Fitting a nanobody to an aromatic patch on a TNase-like domain

The chemical problem at this site was how to cover a surface made largely of β-strands bearing aromatic and aliphatic side chains. Such a surface offers plenty of nonpolar area, but a binder has to match its shape while satisfying any polar groups it buries. The target was a TNase-like domain-containing protein from Bacillaceae, and the binder was a nanobody, numbered here sequentially along its chain. All structures and binding changes below were computed, and none was measured in the lab.

Target sequence: MQPYFYNAECIGVTDGDTCTVKIDVGFGFSTIQKLRFLGVNTPERHVEGYEEATQFTEDKILNKEIIINTHKKDAFGRWLADIYYKEDDAYRSLNEDLLTNELAVVYK

Starting nanobody: QVQLQESGGGLVQAGGSLRLSCAASGGVSSIIAMAWFRQAPGKAREFAAGIAVPFGTTDYEDSVKGRFTISRDNAKNTMYLQMNSLKPEDTAVYYCAAKVIYVRGGRIDLEYNYYWGKGTQVTVSS

Predicted structure:
């Protein structure tokens, strides 16, 4: 298994556990990929908690530089990923922060 | 310590085709992108085509779009450049390049390195 870590910019948030990123792969070009956050599940649209989880994710990563660790592509064409954002000069796991803030449940 | 070896260059008449190969070895599991650059006599080395690993996204310089196709065999760690409808202006040394990422330490600390092959000559005659 290869460790795929990238610098990326979050260019869109679908909901609390799903976003779109622009990845600079080098040589002057980029790739745009949809990410599904590994191991967590946030409420879907029209479910209680959707707005709060979505807002939390937006506040932390939307339009910001992040580090991502991609694993496998799922059946819906999204890359399962760990998301790391910078806060107070340290990188934090968004996947874990969603759980500790009770905005997501563990998802296998 | 990724090593890149180009092959497939040669002499071809205008309108002809060539297929370049770039075999990667060493620390290939950390390659996140590969590209072909070319350097014509008296000119700077310029991007021709690139491919993102593992995403498969490709990009091309405008003058080669529709004529050149970049691809990669992930199992063999080999990148290809299919060059069709070759023109004398395509005469150049073609270089394979790879962007490699390393994660250092226990913290997230990303390091990027670029590796280059020695090049292969493509000559297109009238």

Each mutant was built on the incumbent, meaning the best design up to that point, and compared with it.

The first mutation, tyrosine 112 to phenylalanine in CDR3, was predicted to leave the binder on par with the incumbent. Tyr112 had hydrogen-bonded to the target's Asn7. Without the hydroxyl, the ring only grazed Asn7 and Phe5, so that bond was apparently worth little. The mutation was not kept.

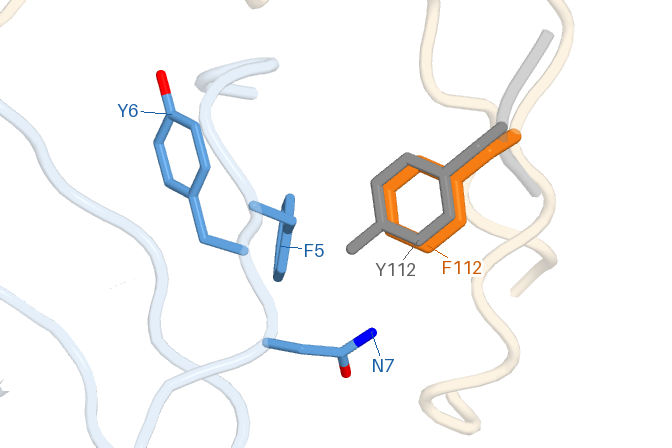
Tyrosine 112 to phenylalanine near target Phe5, Tyr6 and Asn7, with the old side chain gray, the new one orange and target residues blue. Each close-up shows one of several predicted models, with close polar atoms joined by dashes; only those that persist from model to model count as bonds in the text.

With phenylalanine 55 to isoleucine in CDR2, computed affinity came out even. Phe55 had lain against the target's Tyr6, Ile23, Thr31, Gln33 and Trp79, and the smaller isoleucine lost Ile23 and Thr31. New hydrogen bonds elsewhere, from the binder's Ile32 backbone to Tyr6 and from its Lys99 to the target's Val25 backbone, may have compensated. Phe55 stayed.

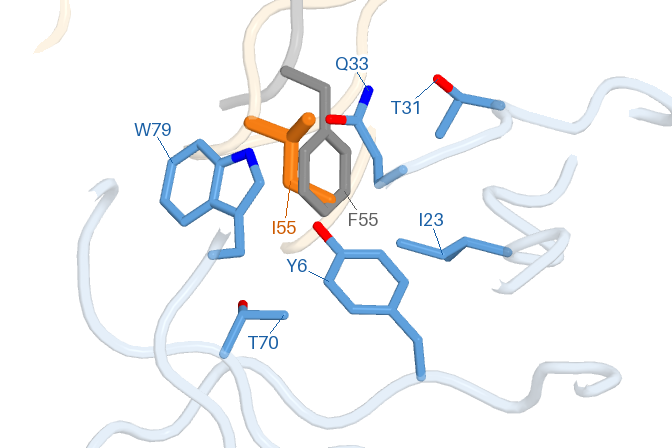
Phenylalanine 55 to isoleucine among target Tyr6, Ile23, Thr31, Gln33 and Trp79.

Isoleucine 51 to tryptophan, also in CDR2, gave no predicted change in binding. Both side chains merely brushed the target's Phe29, so the extra bulk found nothing new to cover, and Ile51 stayed.

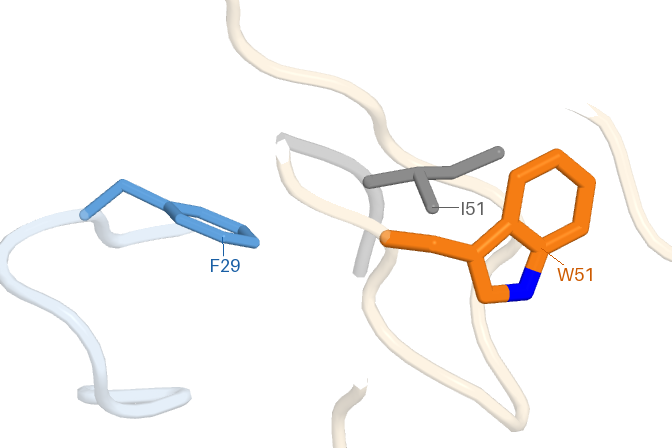
Isoleucine 51 to tryptophan beside target Phe29.

The CDR2 mutation proline 54 to leucine was predicted to enhance affinity. Proline had rested on the target's Tyr4 and Trp79. Leucine kept both and reached Thr70, although the backbone hydrogen bond from neighboring Val53 to the target's Tyr6 was lost. A longer nonpolar side chain plausibly filled this aromatic corner better, and removing proline may also have let the loop settle differently. This mutant became the incumbent.

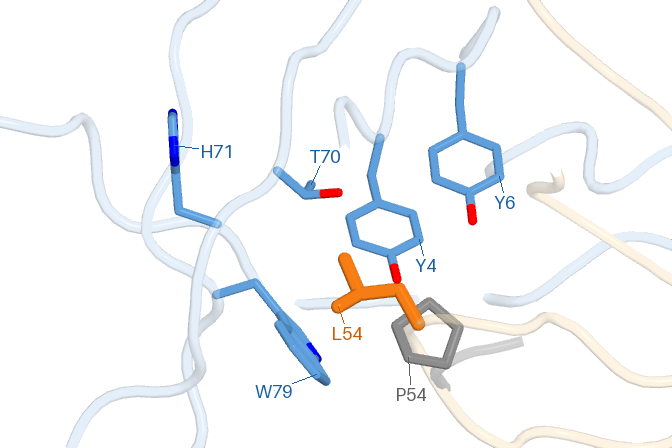
Proline 54 to leucine near target Tyr4, Thr70 and Trp79.

Leucine 110 to isoleucine in CDR3 left modelled binding level with the incumbent. Either isomer sat against the target's Phe5 and Ile67, while the binder's Tyr112 traded its hydrogen bond to Asn7 for one to the Phe5 backbone. Branching seemed to matter little here, and the mutation was set aside.

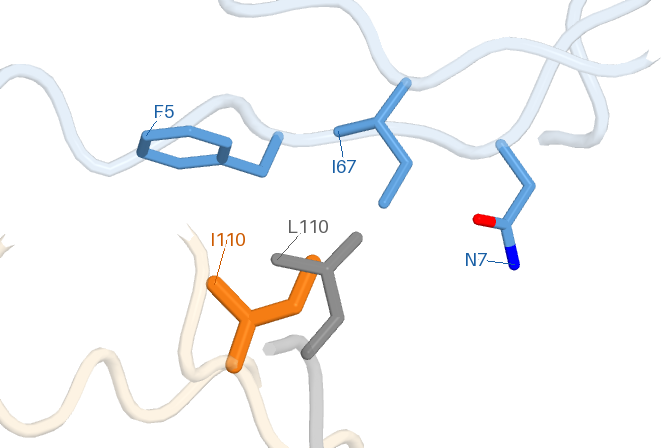
Leucine 110 to isoleucine near target Phe5, Asn7 and Ile67.

For alanine 33 to serine in CDR1, predicted affinity came out ahead. Alanine had touched the target's Val25 and Phe27. Serine preserved those contacts and added a hydrogen bond to the Val25 backbone, and the binder's Ile32 and Phe55 also closed in on Val25. The likely benefit was a hydroxyl small enough to fit and well placed to pair with the main chain. The gain came despite the loss of Leu54's contact with Thr70 and of Ile32's backbone bond to Tyr6. Ser33 was carried forward with Leu54.

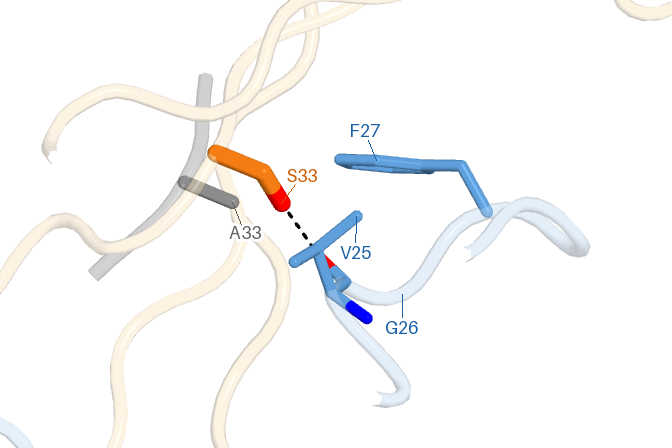
Alanine 33 to serine beside target Val25, Gly26 and Phe27.

Tyrosine 112 to phenylalanine, tried on this new incumbent, again gave no change in computed binding. The hydrogen bond to the target's Asn7 became a simple contact between the ring and that residue. The hydroxyl once more looked dispensable, but the incumbent stood.

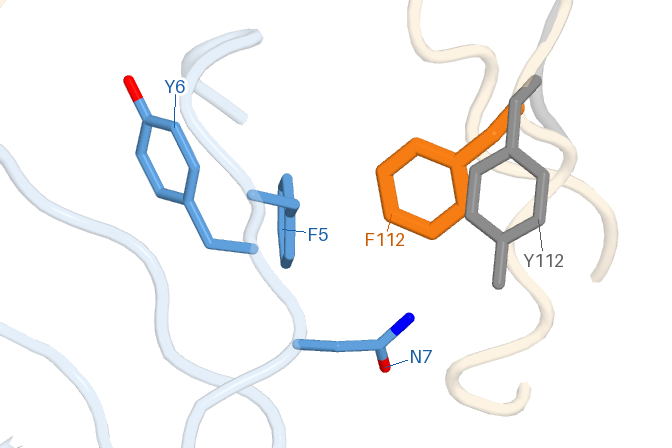
Tyrosine 112 to phenylalanine beside target Phe5, Tyr6 and Asn7.

Valine 103 to threonine in CDR3 was modelled as preserving affinity. Threonine has nearly the shape of valine and leaned on the target's Phe5 just as valine had, which probably explains the tolerance for its hydroxyl. Val103 stayed.

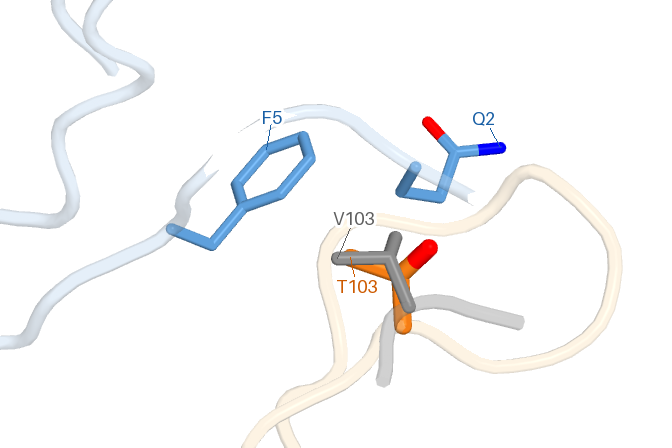
Valine 103 to threonine near target Gln2 and Phe5.

The next mutant combined isoleucine 101 to valine, leucine 110 to isoleucine, tyrosine 112 to phenylalanine and tyrosine 114 to aspartate, all in CDR3, and was predicted to bind better than the incumbent. Val101 drew back from the target's Phe5, only skimming it and Pro3, while Ile110 still met Phe5 and Ile67. Phe112 gave up the hydrogen bond and lay along Phe5, Tyr6 and Asn7. Asp114 remained against the target's Phe27, as tyrosine had, though the binder's Ser33 lost touch with that ring.

The mutations at 110 and 112 had been neutral alone on earlier incumbents, and the other two were not isolated, so none could take the credit. The loop may have fitted better as a whole. All four were carried forward.

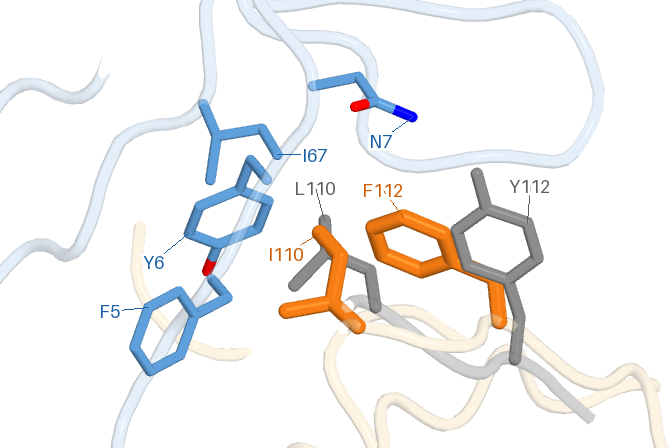
Leucine 110 to isoleucine and tyrosine 112 to phenylalanine near target Phe5, Tyr6, Asn7 and Ile67.

With isoleucine 32 to valine in CDR1, expected affinity fell behind. Valine touched the same target residues, Tyr4 and Tyr6, so the contacts did not explain the drop. Being a carbon shorter, it may have fitted less snugly against those rings. Ile32 stayed.

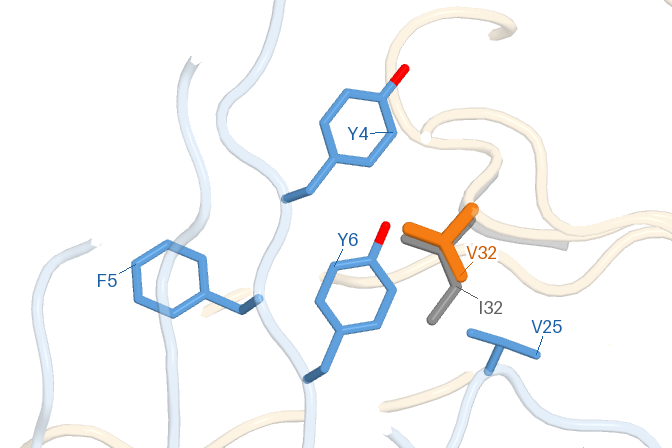
Isoleucine 32 to valine near target Tyr4, Tyr6 and Val25.

Serine 29 to threonine in CDR1, phenylalanine 55 to tryptophan in CDR2, and valine 101 to isoleucine and valine 103 to glutamine in CDR3 together gave a far worse predicted binder. Ser29 had made no lasting contact, and threonine just grazed the target's Met1, Gln2 and Pro3. Trp55 had the same partners as phenylalanine, Ile101 pressed more firmly on Pro3 and Phe5, and Gln103 still met Phe5. Elsewhere a few contacts formed, while the binder's Ile110 lost the target's Ile67. Crowding by the tryptophan or a polar amide against Phe5 could have contributed, but no single cause could be assigned. The whole set was dropped.

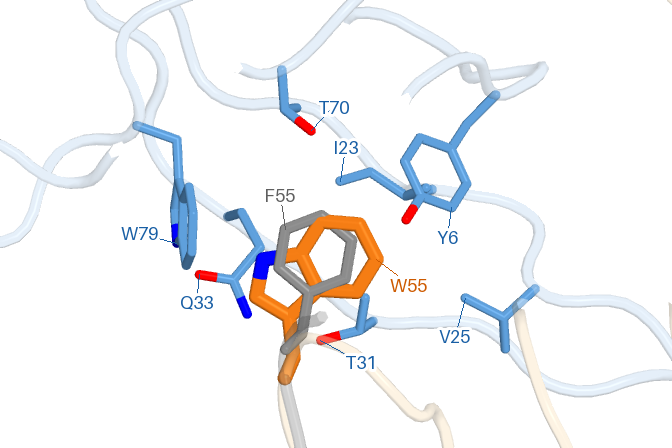
Phenylalanine 55 to tryptophan among target Tyr6, Ile23, Val25, Thr31, Gln33 and Trp79.

Threonine 57 to valine in CDR2 was predicted to be neutral for affinity. Thr57 had both touched and hydrogen-bonded to the target's Thr31, and valine kept only the nonpolar contact. Because a hydroxyl must shed water to form such a bond, its net value may have been small. Thr57 stayed.

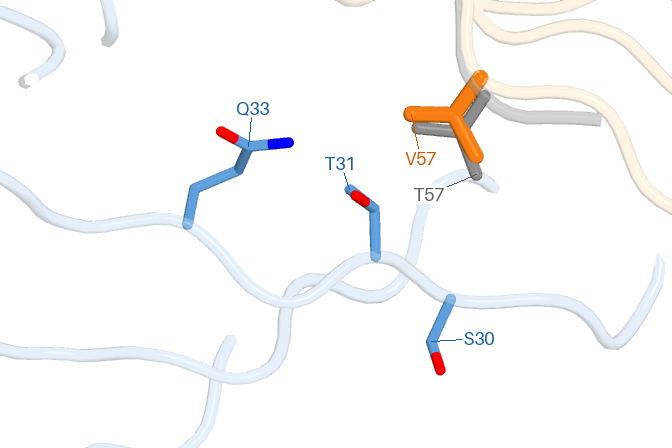
Threonine 57 to valine near target Ser30, Thr31 and Gln33.

Leucine 54 to tyrosine in CDR2 made the binder inferior to the incumbent in the prediction. Tyrosine kept leucine's contacts with the target's Tyr4 and Trp79, added Thr70 and His71, and hydrogen-bonded to the backbone of His71 and Lys72. The richer contacts did not account for the loss, though fitting the rigid ring and burying its hydroxyl may have cost more than they returned. Leu54 stayed.

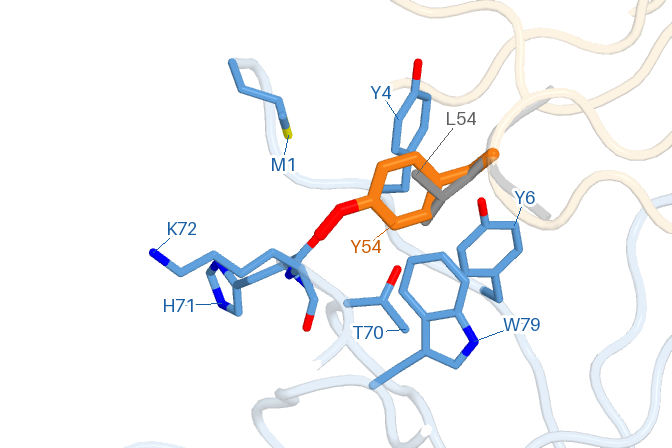
Leucine 54 to tyrosine near target Tyr4, Thr70, His71, Lys72 and Trp79.

For valine 101 to tryptophan in CDR3, modelled affinity came out lower. The indole settled onto the target's Phe5, which valine had only skimmed, but the binder's Val103 lost its own contact with that ring. The large side chain seemed to displace its neighbor, and it was not kept.

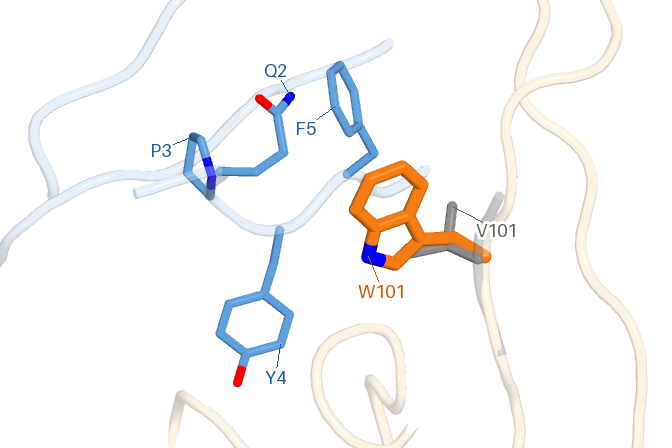
Valine 101 to tryptophan near target Pro3, Tyr4 and Phe5.

Phenylalanine 55 to leucine in CDR2 gave a weaker predicted binder. Leucine held the target's Tyr6, Ile23 and Trp79 but lost Val25, Thr31 and Gln33, and the hydrogen bond from the binder's Thr57 to Thr31 also disappeared. Isoleucine had been tolerated here despite losing contacts, so size alone was not the explanation. The different branching, or the changes made to the binder since then, may have mattered. Phe55 stayed.

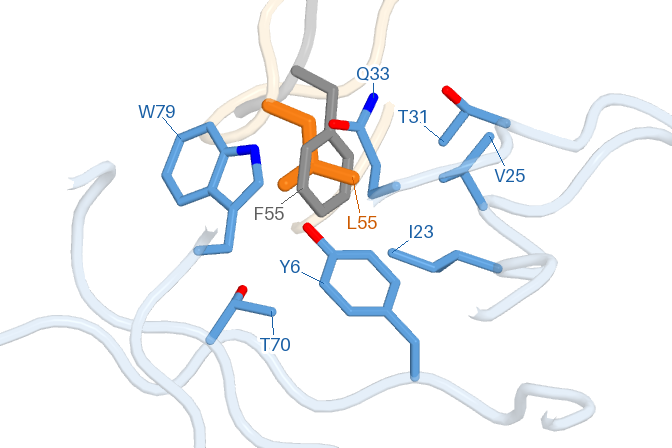
Phenylalanine 55 to leucine among target Tyr6, Ile23, Val25, Thr31, Gln33 and Trp79.

Aspartate 59 to serine in CDR2 was computed to preserve affinity. Both residues rested against the target's Phe29, which suggested that the carboxylate contributed little. The incumbent was unchanged.

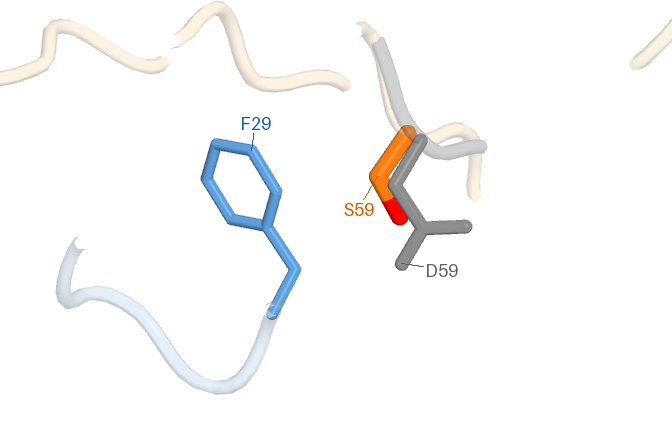
Aspartate 59 to serine beside target Phe29.

Aspartate 59 to lysine left predicted binding on par with the incumbent. Lysine also lay against the target's Phe29, so the position appeared indifferent even to a reversal of charge. Asp59 stayed.

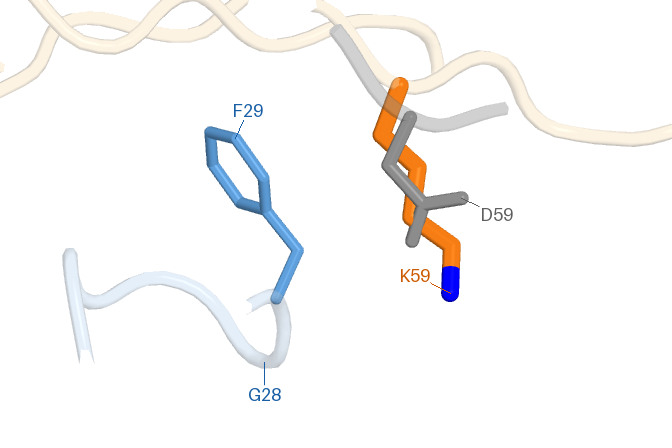
Aspartate 59 to lysine near target Gly28 and Phe29.

The best design overall therefore carried Ser33, Leu54, Val101, Ile110, Phe112 and Asp114. It was predicted to bind far better than the starting nanobody, and its interface was modelled with confidence.

Final nanobody: QVQLQESGGGLVQAGGSLRLSCAASGGVSSIISMAWFRQAPGKAREFAAGIAVLFGTTDYEDSVKGRFTISRDNAKNTMYLQMNSLKPEDTAVYYCAAKVVYVRGGRIDIEFNDYWGKGTQVTVSS

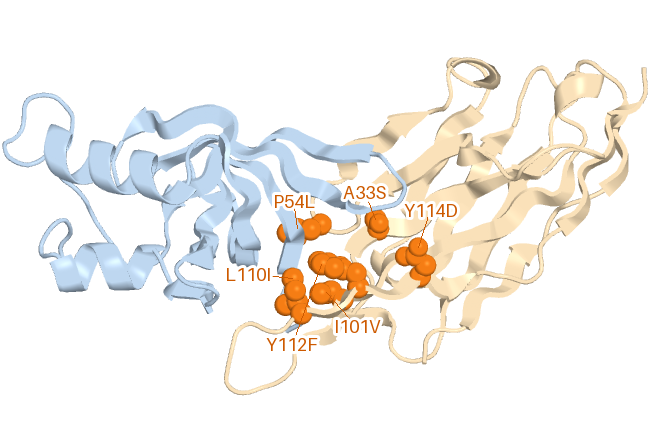
The whole final complex, with the target pale blue, the binder pale orange and side chains that differ from the start shown as orange spheres.

What the predictions favored for this target was closely fitted nonpolar coverage of its aromatic residues. On the binder, that meant isoleucine at 32 against Tyr4 and Tyr6, leucine at 54 against Tyr4 and Trp79, and phenylalanine at 55 in the hollow bounded by Tyr6, Ile23 and Trp79. The polar addition that helped on its own was a small serine at 33, bonded to the target's Val25 backbone. In CDR3, Val103, Ile110 and Phe112 covered the target's Phe5, the last two favored only as a set with Val101 and Asp114. The target's Phe27 was surrounded by the binder's Ala35, Phe37, Phe47, Ala97, Lys99 and Asp114, although none of these was varied alone.

Binder positions 51 and 59 tolerated very different side chains, and the hydroxyls at 57 and 112 appeared optional. The predictions argued against valine at 32, leucine at 55, tyrosine at 54, tryptophan at 101, and the combination of Thr29, Trp55, Ile101 and Gln103. Extra bulk or extra hydrogen bonds were no guarantee of better predicted binding.